The starting design is a 90-residue helical minibinder that rests its first and fourth helices against a PilT domain-containing protein from Cystobacterineae.

Target sequence: MTPALPPLSVVLDTNVVLDLYVFEDPATRVLWEALEAGRVVAWVEEGMLAELGFVLASRNFLPGRQVDARRTALERYRARARLLREGEGAPVVELPRCKDRDDQRFLVLAARARVDWLVSKDKRVLSMADRRELPFTILTLRQAVARLEASRG

Starting binder: SKESKERIRKYANEMIKMIVEELNMTKEEEKEYRELSKKIAKSKSDEEAEKYIKKVEELFKRKGLKEENYGVIFLFALVLILAGNNEESQ

Computed backbone of the complex, before any changes:
């Protein structure tokens, strides 16, 4: 009898979330399926939700935009993501500093939620992938998909 | 944290400025929208927030926002509510 494996936990930067739920980039399909099946659990905090809401709203005044699709994308992501509330999670150990202070929040959330992966498209976040003091693995979208494909065996 | 709360408030403020500009609001309309936005942010229940969101809908309709784009008001309301949840003393 084989015990059930816990789901993989991740933090996804804002552009990865857009690729998954707004652009529906075919390259993200494996990750999207894992989120829908509950094999991957994404963590979020209120600042990231506010940023996502702002980004989605700011693009709604351009001609040809589909407002209902953007609202639906937000609700689909919120239905799958788990919110880490202020004061919850593991104590934050000292983390390497990212050049952009806005990007530091993804590292902090990943540490607080004790995730397996931080998946990012941002070169400043990705430049930290080889730091030994990180309690999680930083991956590109392509690397995350490749690892998920390898585990589907 | 204090830094996270400031960031959310910044997003809300930038959104308001964008909307005022995009809808070409007069000073009076901008004041009306900013007061409604504060009330949405301070709302204690979904019912209270919805009351003020409907007034925002009326304002946006007067400014020519087409009904197919009203969904954007709910995205704006989310940002405002999150800003209110993290409001600091002034």
């Amino acid at each position: 009898m084989t015990p059930a494996l816990p789901p993989l936990s991740v933090v996804l930067d804002t552009n990865v979330v857009l690729d998954l739920y707004v652009f529906e980039d075919p390259a993200t399909r494996v990750l999207w399926e894992a989120l829908e099946a509950g094999r991957v659990v994404a963590w979020v905090e209120e600042g990231m939700l506010a940023e996502l809401g702002f980004v989605l709203a700011s693009r709604n005044f351009l001609p040809g935009r589909q407002v209902d699709a953007r609202r639906t994308a937000l609700e689909r992501y919120r239905a799958r993501a788990r919110l880490l509330r202020e004061g919850e999670g593991a104590p934050v150990v000292e983390l390497p500093r990212c050049k952009d202070r806005d990007d530091q929040r993804f590292l902090v959330l990943a540490a607080r939620a004790r995730v397996d992966w931080l998946v990012s498209k941002d070169k400043r976040v990705l430049s930290m992938a080889d730091r030994r003091e990180l309690p999680f693995t930083i991956l590109t979208l392509r690397q995350a998909v490749a690892r998920l494909e390898a585990s589907r065996g | 944290s204090k830094e996270s709360k400031e960031r959310i408030r910044k997003y809300a403020n930038e959104m308001i400025k964008m909307i005022v500009e995009e809808l070409n609001m007069t000073k009076e309309e901008e004041k009306e929208y900013r007061e409604l936005s504060k009330k949405i942010a301070k709302s204690k229940s979904d019912e209270e927030a919805e009351k003020y969101i409907k007034k925002v809908e009326e304002l946006f309709k007067r400014k020519g926002l087409k009904e197919e784009n009203y969904g954007v008001i709910f995205l704006f309301a989310l940002v405002l509510i999150l800003a209110g949840n993290n409001e600091e003393s002034q």

Every complex described here is modeled, so structures and binding outcomes alike are predictions rather than measurements.

On the binder's first helix, Ile8, Tyr11 and Met15 cover a target stretch from Glu46 to Phe54, while Glu3 and Arg7 form salt bridges with target Arg101 and Asp102, respectively. On the fourth, Val72, Leu75, Val79 and Leu82 follow a largely nonpolar target strip that includes Ala57, Leu56, Gly53 and Ala50. Each mutant is made from the running best, initially this design, and compared with it. Edits always refer to binder residues.

The first mutant combines S4R, K5E and V72E. Ser4 grazes target Glu45 and Gly47, Lys5 grazes target Glu86, and Val72 rests on target Ala57. It ranks far lower than the start, and the model cannot place it reliably. A carboxylate against alanine's methyl group is a plausible cost, as is a new acid near Glu86, but the edits cannot be separated.

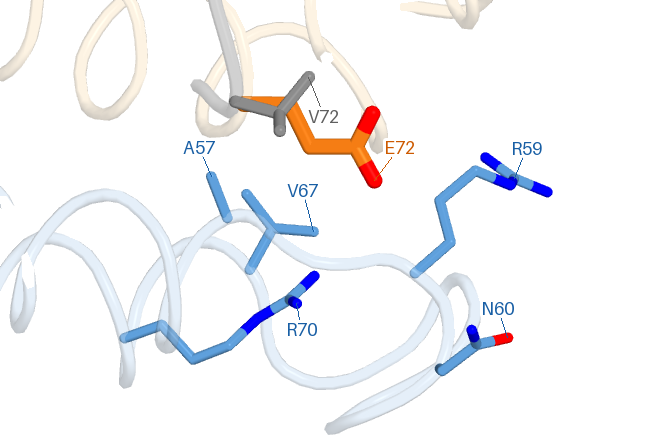
V72E beside target Ala57, Asn60 and Val67, with the old side chain gray, the new one orange and target residues blue. These views use one predicted model apiece and draw its polar contacts as dashes; a bond that most other predictions lack is treated as absent in the text.

Next come S1Y, N69W, V79F and N86H. Binder Asn69 lies against target Val67 and binder Val79 against target Gly53. Binder Ser1 and Asn86 both skim target Glu86, with Asn86 also reaching target Glu46. The set is predicted to diminish binding greatly. No dependable pose emerges. All four side chains grow, and phenylalanine may be too large where the helix approaches the target's glycine.

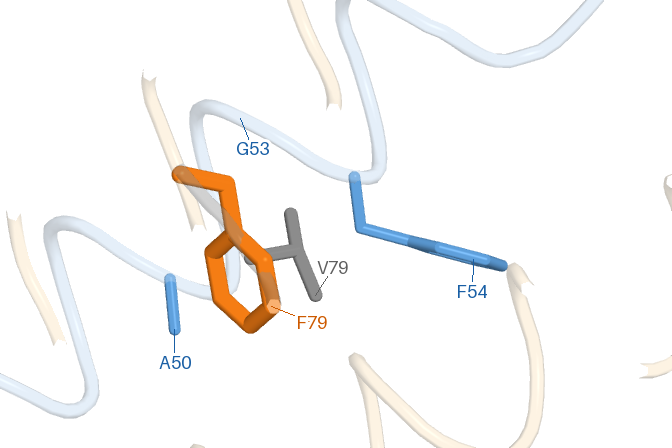
V79F with target Ala50, Gly53 and Phe54.

I8L and N86E alter Ile8, which nestles against target Glu46, Gly47 and Ala50, and Asn86, at the fringe of target Glu46 and Glu86. The pair is expected to hurt badly, and its placement is uncertain. Leucine keeps the nonpolar character but moves the branch point, which could spoil a close fit, while the new glutamate may be repelled by the target's acids.

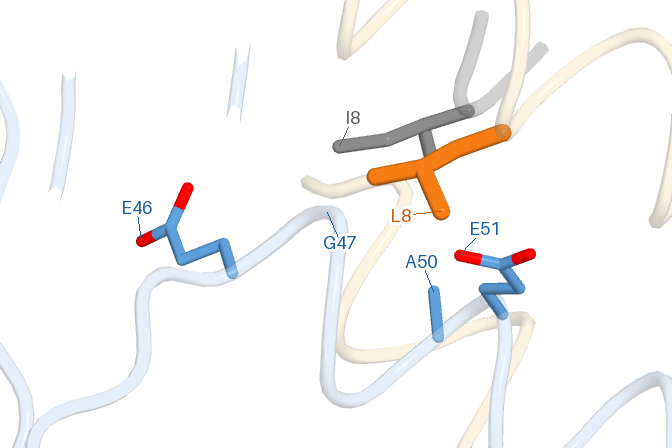
I8L among target Glu46, Gly47, Ala50 and Glu51.

Another mutant pairs V72E with N86V, replacing the valine on target Ala57 and the asparagine that brushes target Glu46 and Glu86. It ranks lower, with no trustworthy contacts to inspect. The result again fits a cost for charge beside Ala57, though N86V may contribute.

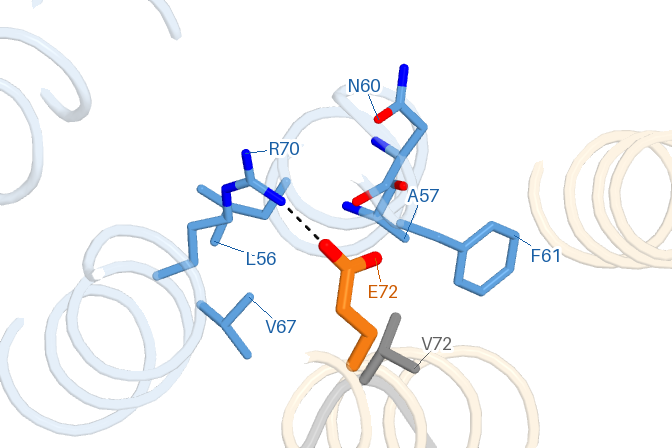
V72E with target Leu56, Ala57, Asn60 and Phe61.

Y11K and M15K put lysines on successive turns of the first helix. Tyr11 spreads over target Ala50, Glu51 and Phe54, and Met15 meets the same phenylalanine. Predicted binding is sharply diminished, and the complex is poorly defined. Two charged, flexible chains probably make a poor substitute for the aromatic and nonpolar cover around Phe54.

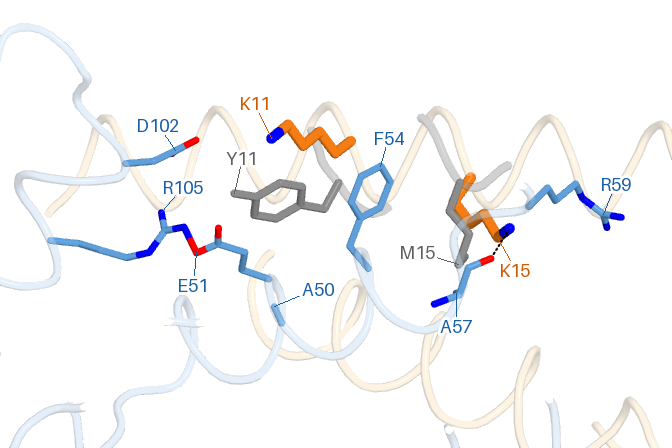
Y11K and M15K near target Ala50, Glu51, Phe54 and Ala57.

In the mutant carrying R7K and V72F, the outgoing Arg7 pairs with target Asp102 and lies along the like-charged target Arg105, while Val72 sits on target Ala57. These edits are expected to hurt. The model offers no firm pose, so the explanation is tentative: lysine keeps the charge with different geometry, and a phenyl ring may overfill valine's space.

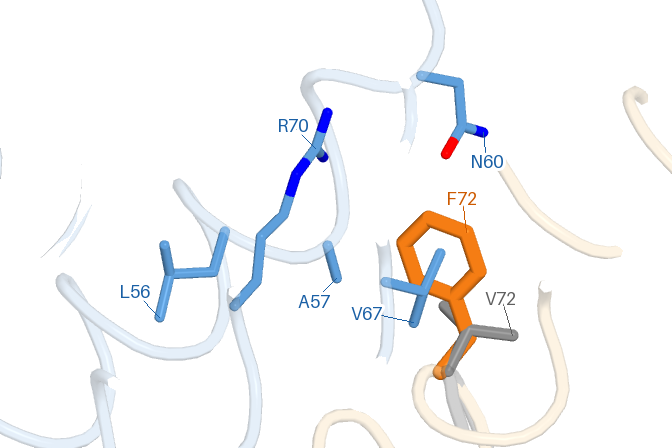
V72F near target Leu56, Ala57, Asn60 and Val67.

N85L and N86Y change two asparagines at the end of the fourth helix. Both lightly touch target Glu46, and Asn86 also brushes target Glu86. The mutant ranks lower and has no reliable placement. Larger, less polar side chains may be ill suited to this acidic edge.

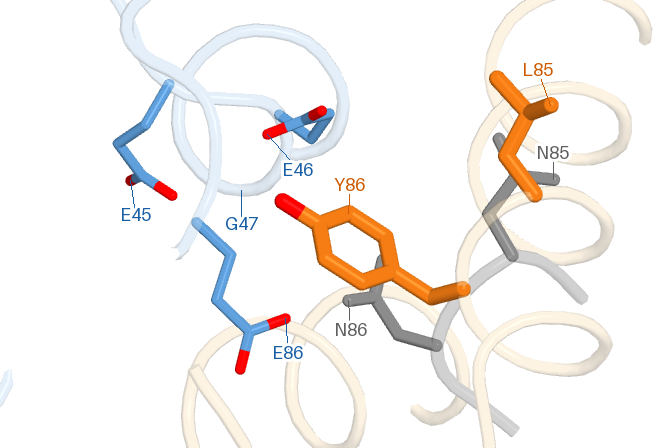
N85L and N86Y beside target Glu45, Glu46 and Glu86.

N69D and F74P act near the other end of that helix, where binder Asn69 meets target Val67 and binder Phe74 meets target Arg71. This mutant ranks higher and becomes the running best. Asp69 only grazes Val67, Pro74 keeps the contact with Arg71, and binder Val72 now also reaches Val67. Proline might adjust how the start of the helix sits, but these modest contact changes do not clearly explain the gain.

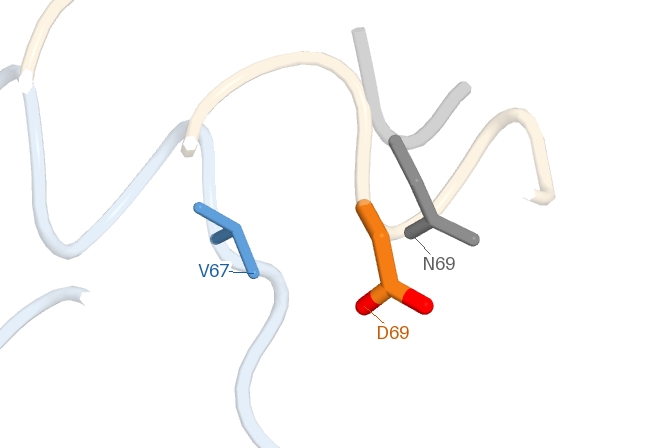
N69D next to target Val67.

R7D and D69Q follow. Arg7 bridges to target Asp102 while lying against target Arg105, and Asp69 has only its glancing contact with target Val67. The pair is predicted to boost binding, and both edits are carried forward. Asp7 forms salt bridges with target Arg101 and Arg105, although it now sits near the like charge of Asp102. Gln69 skims target Phe61 and Val67, and binder Tyr11 gains a hydrogen bond to Asp102. This patch of mixed charge apparently offers partners to an acid too, though the glutamine may share the credit.

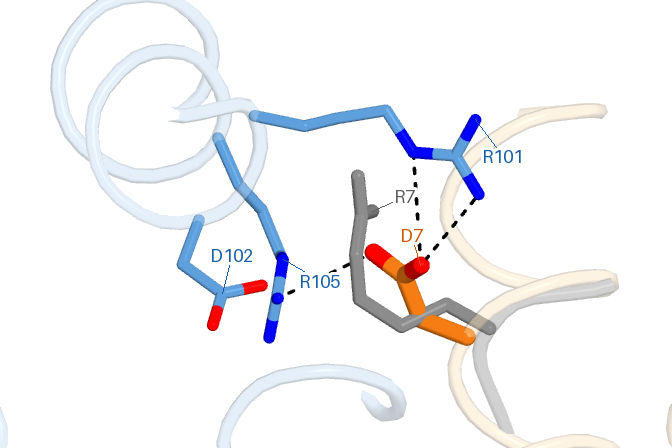
R7D facing target Arg101, Asp102 and Arg105.

S4R, K5R and D7R place three arginines early in the first helix. In the running best, Ser4 hydrogen-bonds to target Glu45, Lys5 has no lasting target contact, and Asp7 pairs with target Arg101 and Arg105. The combination is expected to help and becomes the running best. Arg4 bridges to target Glu45 and Glu86 and lies against target Gly47, despite the target's nearby Arg112. Arg5 brushes Glu86, and Arg7 regains target Asp102. Binder Tyr11 loses its hydrogen bond, while binder Met15 and Leu78 pick up target Ala57 and Arg78, respectively.

Arginine's reach into the acidic patch is a likely benefit, so this does not establish arginine over aspartate at position 7. It also suggests that the first mutant suffered from its glutamates more than from S4R.

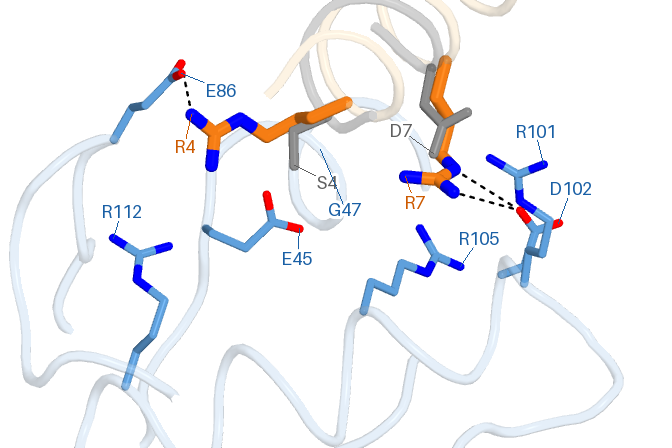
S4R and D7R with target Glu45, Glu86, Asp102 and Arg105.

R62K and L82E involve Arg62, on the third helix with no persistent target contact, and Leu82, seated against target Glu46, Leu49 and Ala50. The mutant ranks far lower, and its binding mode is unresolved. L82E is the likelier cause, since it brings an acid onto nonpolar surface beside another acid.

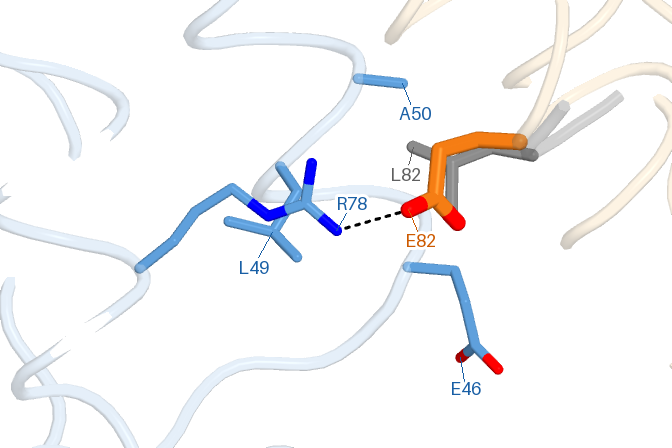
L82E among target Glu46, Leu49, Ala50 and Arg78.

Y11W and M15V revisit the tyrosine over target Ala50, Glu51 and Phe54 and the methionine over target Phe54 and Ala57. They are expected to hurt severely, and no convincing pose results. Tryptophan may be too bulky, or valine too short. Together with the lysine pair, this suggests that these positions need the appropriate shape as well as nonpolar surface.

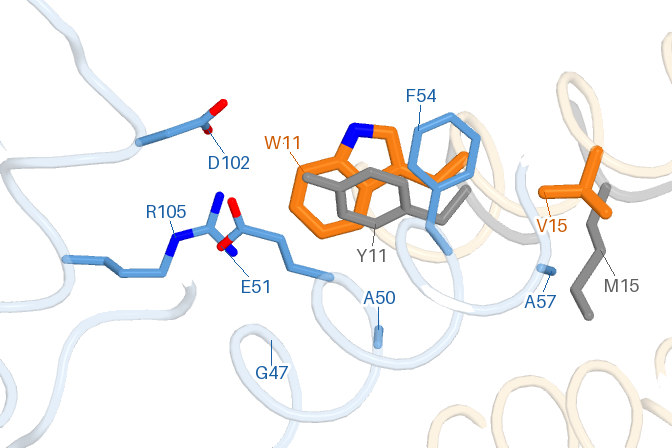
Y11W and M15V over target Ala50, Glu51, Phe54 and Ala57.

I8S, Y11K and V72T span both contact helices. Ile8 covers target Glu46, Gly47 and Ala50; Tyr11 covers target Ala50, Glu51 and Phe54; and Val72 now meets target Ala57, Asn60 and Phe61. The edits are predicted to diminish binding greatly, leaving the binder without a settled position. Making all three sites more polar probably removes much of the reward for burying them.

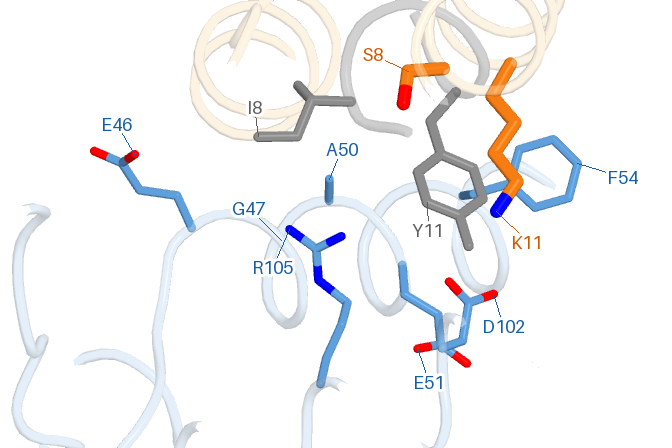
I8S and Y11K beside target Glu46, Gly47, Ala50 and Phe54.

R4Y and E68K replace the arginine that bridges target Glu45 and Glu86 and a glutamate that just reaches target Val67. This mutant ranks much lower. Tyr4 hydrogen-bonds to Glu45 and to the backbone of target Gly47, against which it also rests, but the salt bridges are gone. Lys68 merely skims target Asn60, Val67 and Asp68. Neutral hydrogen bonds seem a poor exchange for charge pairing here, although E68K could add to the loss.

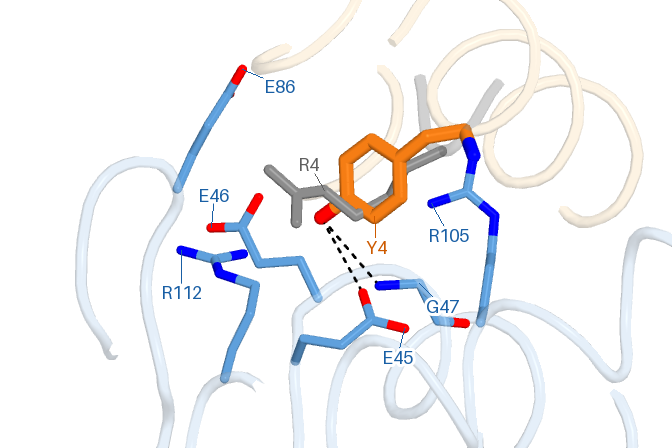
R4Y near target Glu45, Gly47 and Glu86.

A41S, Y70E, L75D and N86S arrive together. Ala41 and Tyr70 have no regular target partner, Leu75 lies against target Leu56, Ala57 and Leu74, and Asn86 now hydrogen-bonds to target Glu46. The set is predicted to boost binding, and all four edits join the running best. Asp75 hydrogen-bonds to target Thr72 and rests against it and Leu74. Glu70 grazes target Ala69, while neither serine holds a target contact. Binder Val79 gains target Ala50, and binder Pro74 loses target Arg71.

An acid may be acceptable in place of this leucine because it finds a hydroxyl partner at the edge of the nonpolar strip. Which edit drives the gain remains open.

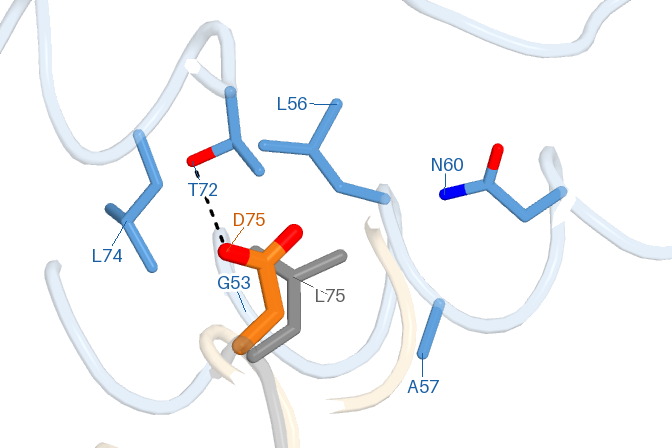
L75D with target Leu56, Ala57, Thr72 and Leu74.

I8V, G71A and L78G make up the next mutant. Ile8 sits on target Glu46, Gly47 and Ala50; Gly71 brushes target Asn60, Ala69 and Thr72; and Leu78 leans on target Leu74 and Arg78. It ranks far lower and cannot be placed with confidence. Trimming Ile8 and removing Leu78's side chain probably leave gaps, and glycine may also loosen the helix.

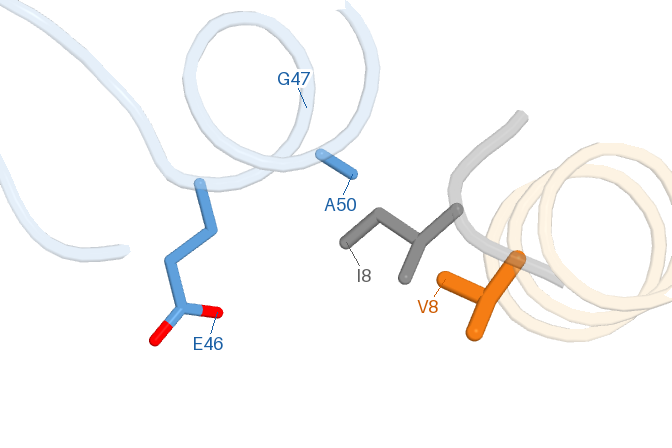
I8V, with the mutant laid onto the earlier design's pose, beside target Glu46, Gly47 and Ala50.

R4H, R7K and L78I change the arginine paired with target Glu45 and Glu86, the arginine paired with target Asp102 alongside target Arg105, and the leucine on target Leu74 and Arg78. The edits are expected to hurt. His4 touches Glu45 without a salt bridge, Lys7 keeps its bridge but no longer packs against Arg105, and Ile78 retains only Leu74. Binder Val72 also loses target Asn60. A mostly neutral histidine plausibly shares tyrosine's drawback at position 4, with thinner packing adding to the cost.

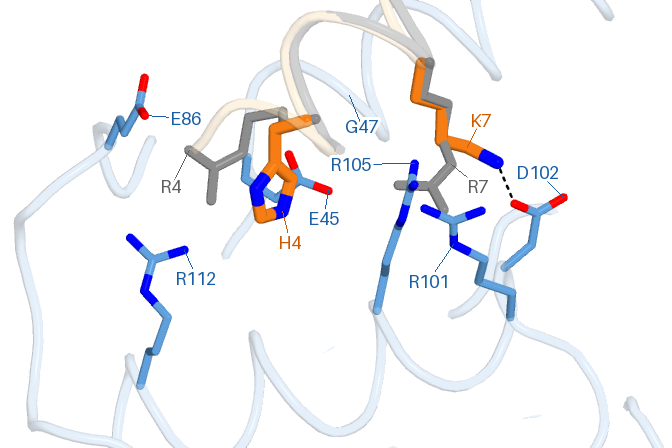
R4H and R7K with target Glu45, Glu86, Asp102 and Arg105.

The best design overall carries S4R, K5R, A41S, N69Q, Y70E, F74P, L75D and N86S, with position 7 back at its original arginine. It ranks far higher than the start, and its interface is predicted with confidence.

Final binder: SKERRERIRKYANEMIKMIVEELNMTKEEEKEYRELSKKISKSKSDEEAEKYIKKVEELFKRKGLKEEQEGVIPDFALVLILAGNSEESQ

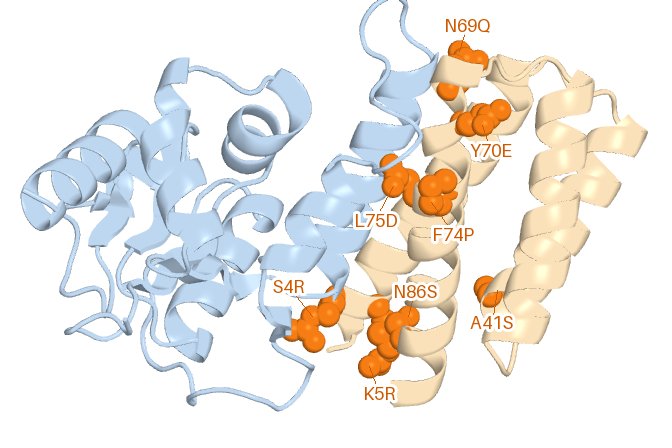
The whole final complex, with the target pale blue, the binder pale orange and side chains that differ from the start as orange spheres.

Against this target, the predictions favor a closely fitted nonpolar center with polar partners around it. Binder Ile8, Tyr11 and Met15 cover the target surface around Ala50 and Phe54. Binder Val72, Val79 and Leu82 supply compact aliphatic chains opposite target Ala57, Gly53 and Leu49, and binder Met18, Ile19, Leu23 and Leu65 gather around target Phe61.

At the rim, the favored designs have arginine at binder position 4 for target Glu45 and Glu86, supported by Arg5. Binder position 7 can form salt bridges as either arginine or aspartate. Binder Gln69 hydrogen-bonds to the backbone of target Asn60, and binder Asp75 to target Thr72.

The predictions disfavor mutants that put charge at binder positions 11, 15, 72 or 82, add aromatic bulk at 72 or 79, reshape Ile8, Leu78 or the Tyr11 and Met15 pair, or neutralize Arg4. Because every mutant combines edits, each of these single-position preferences is an inference.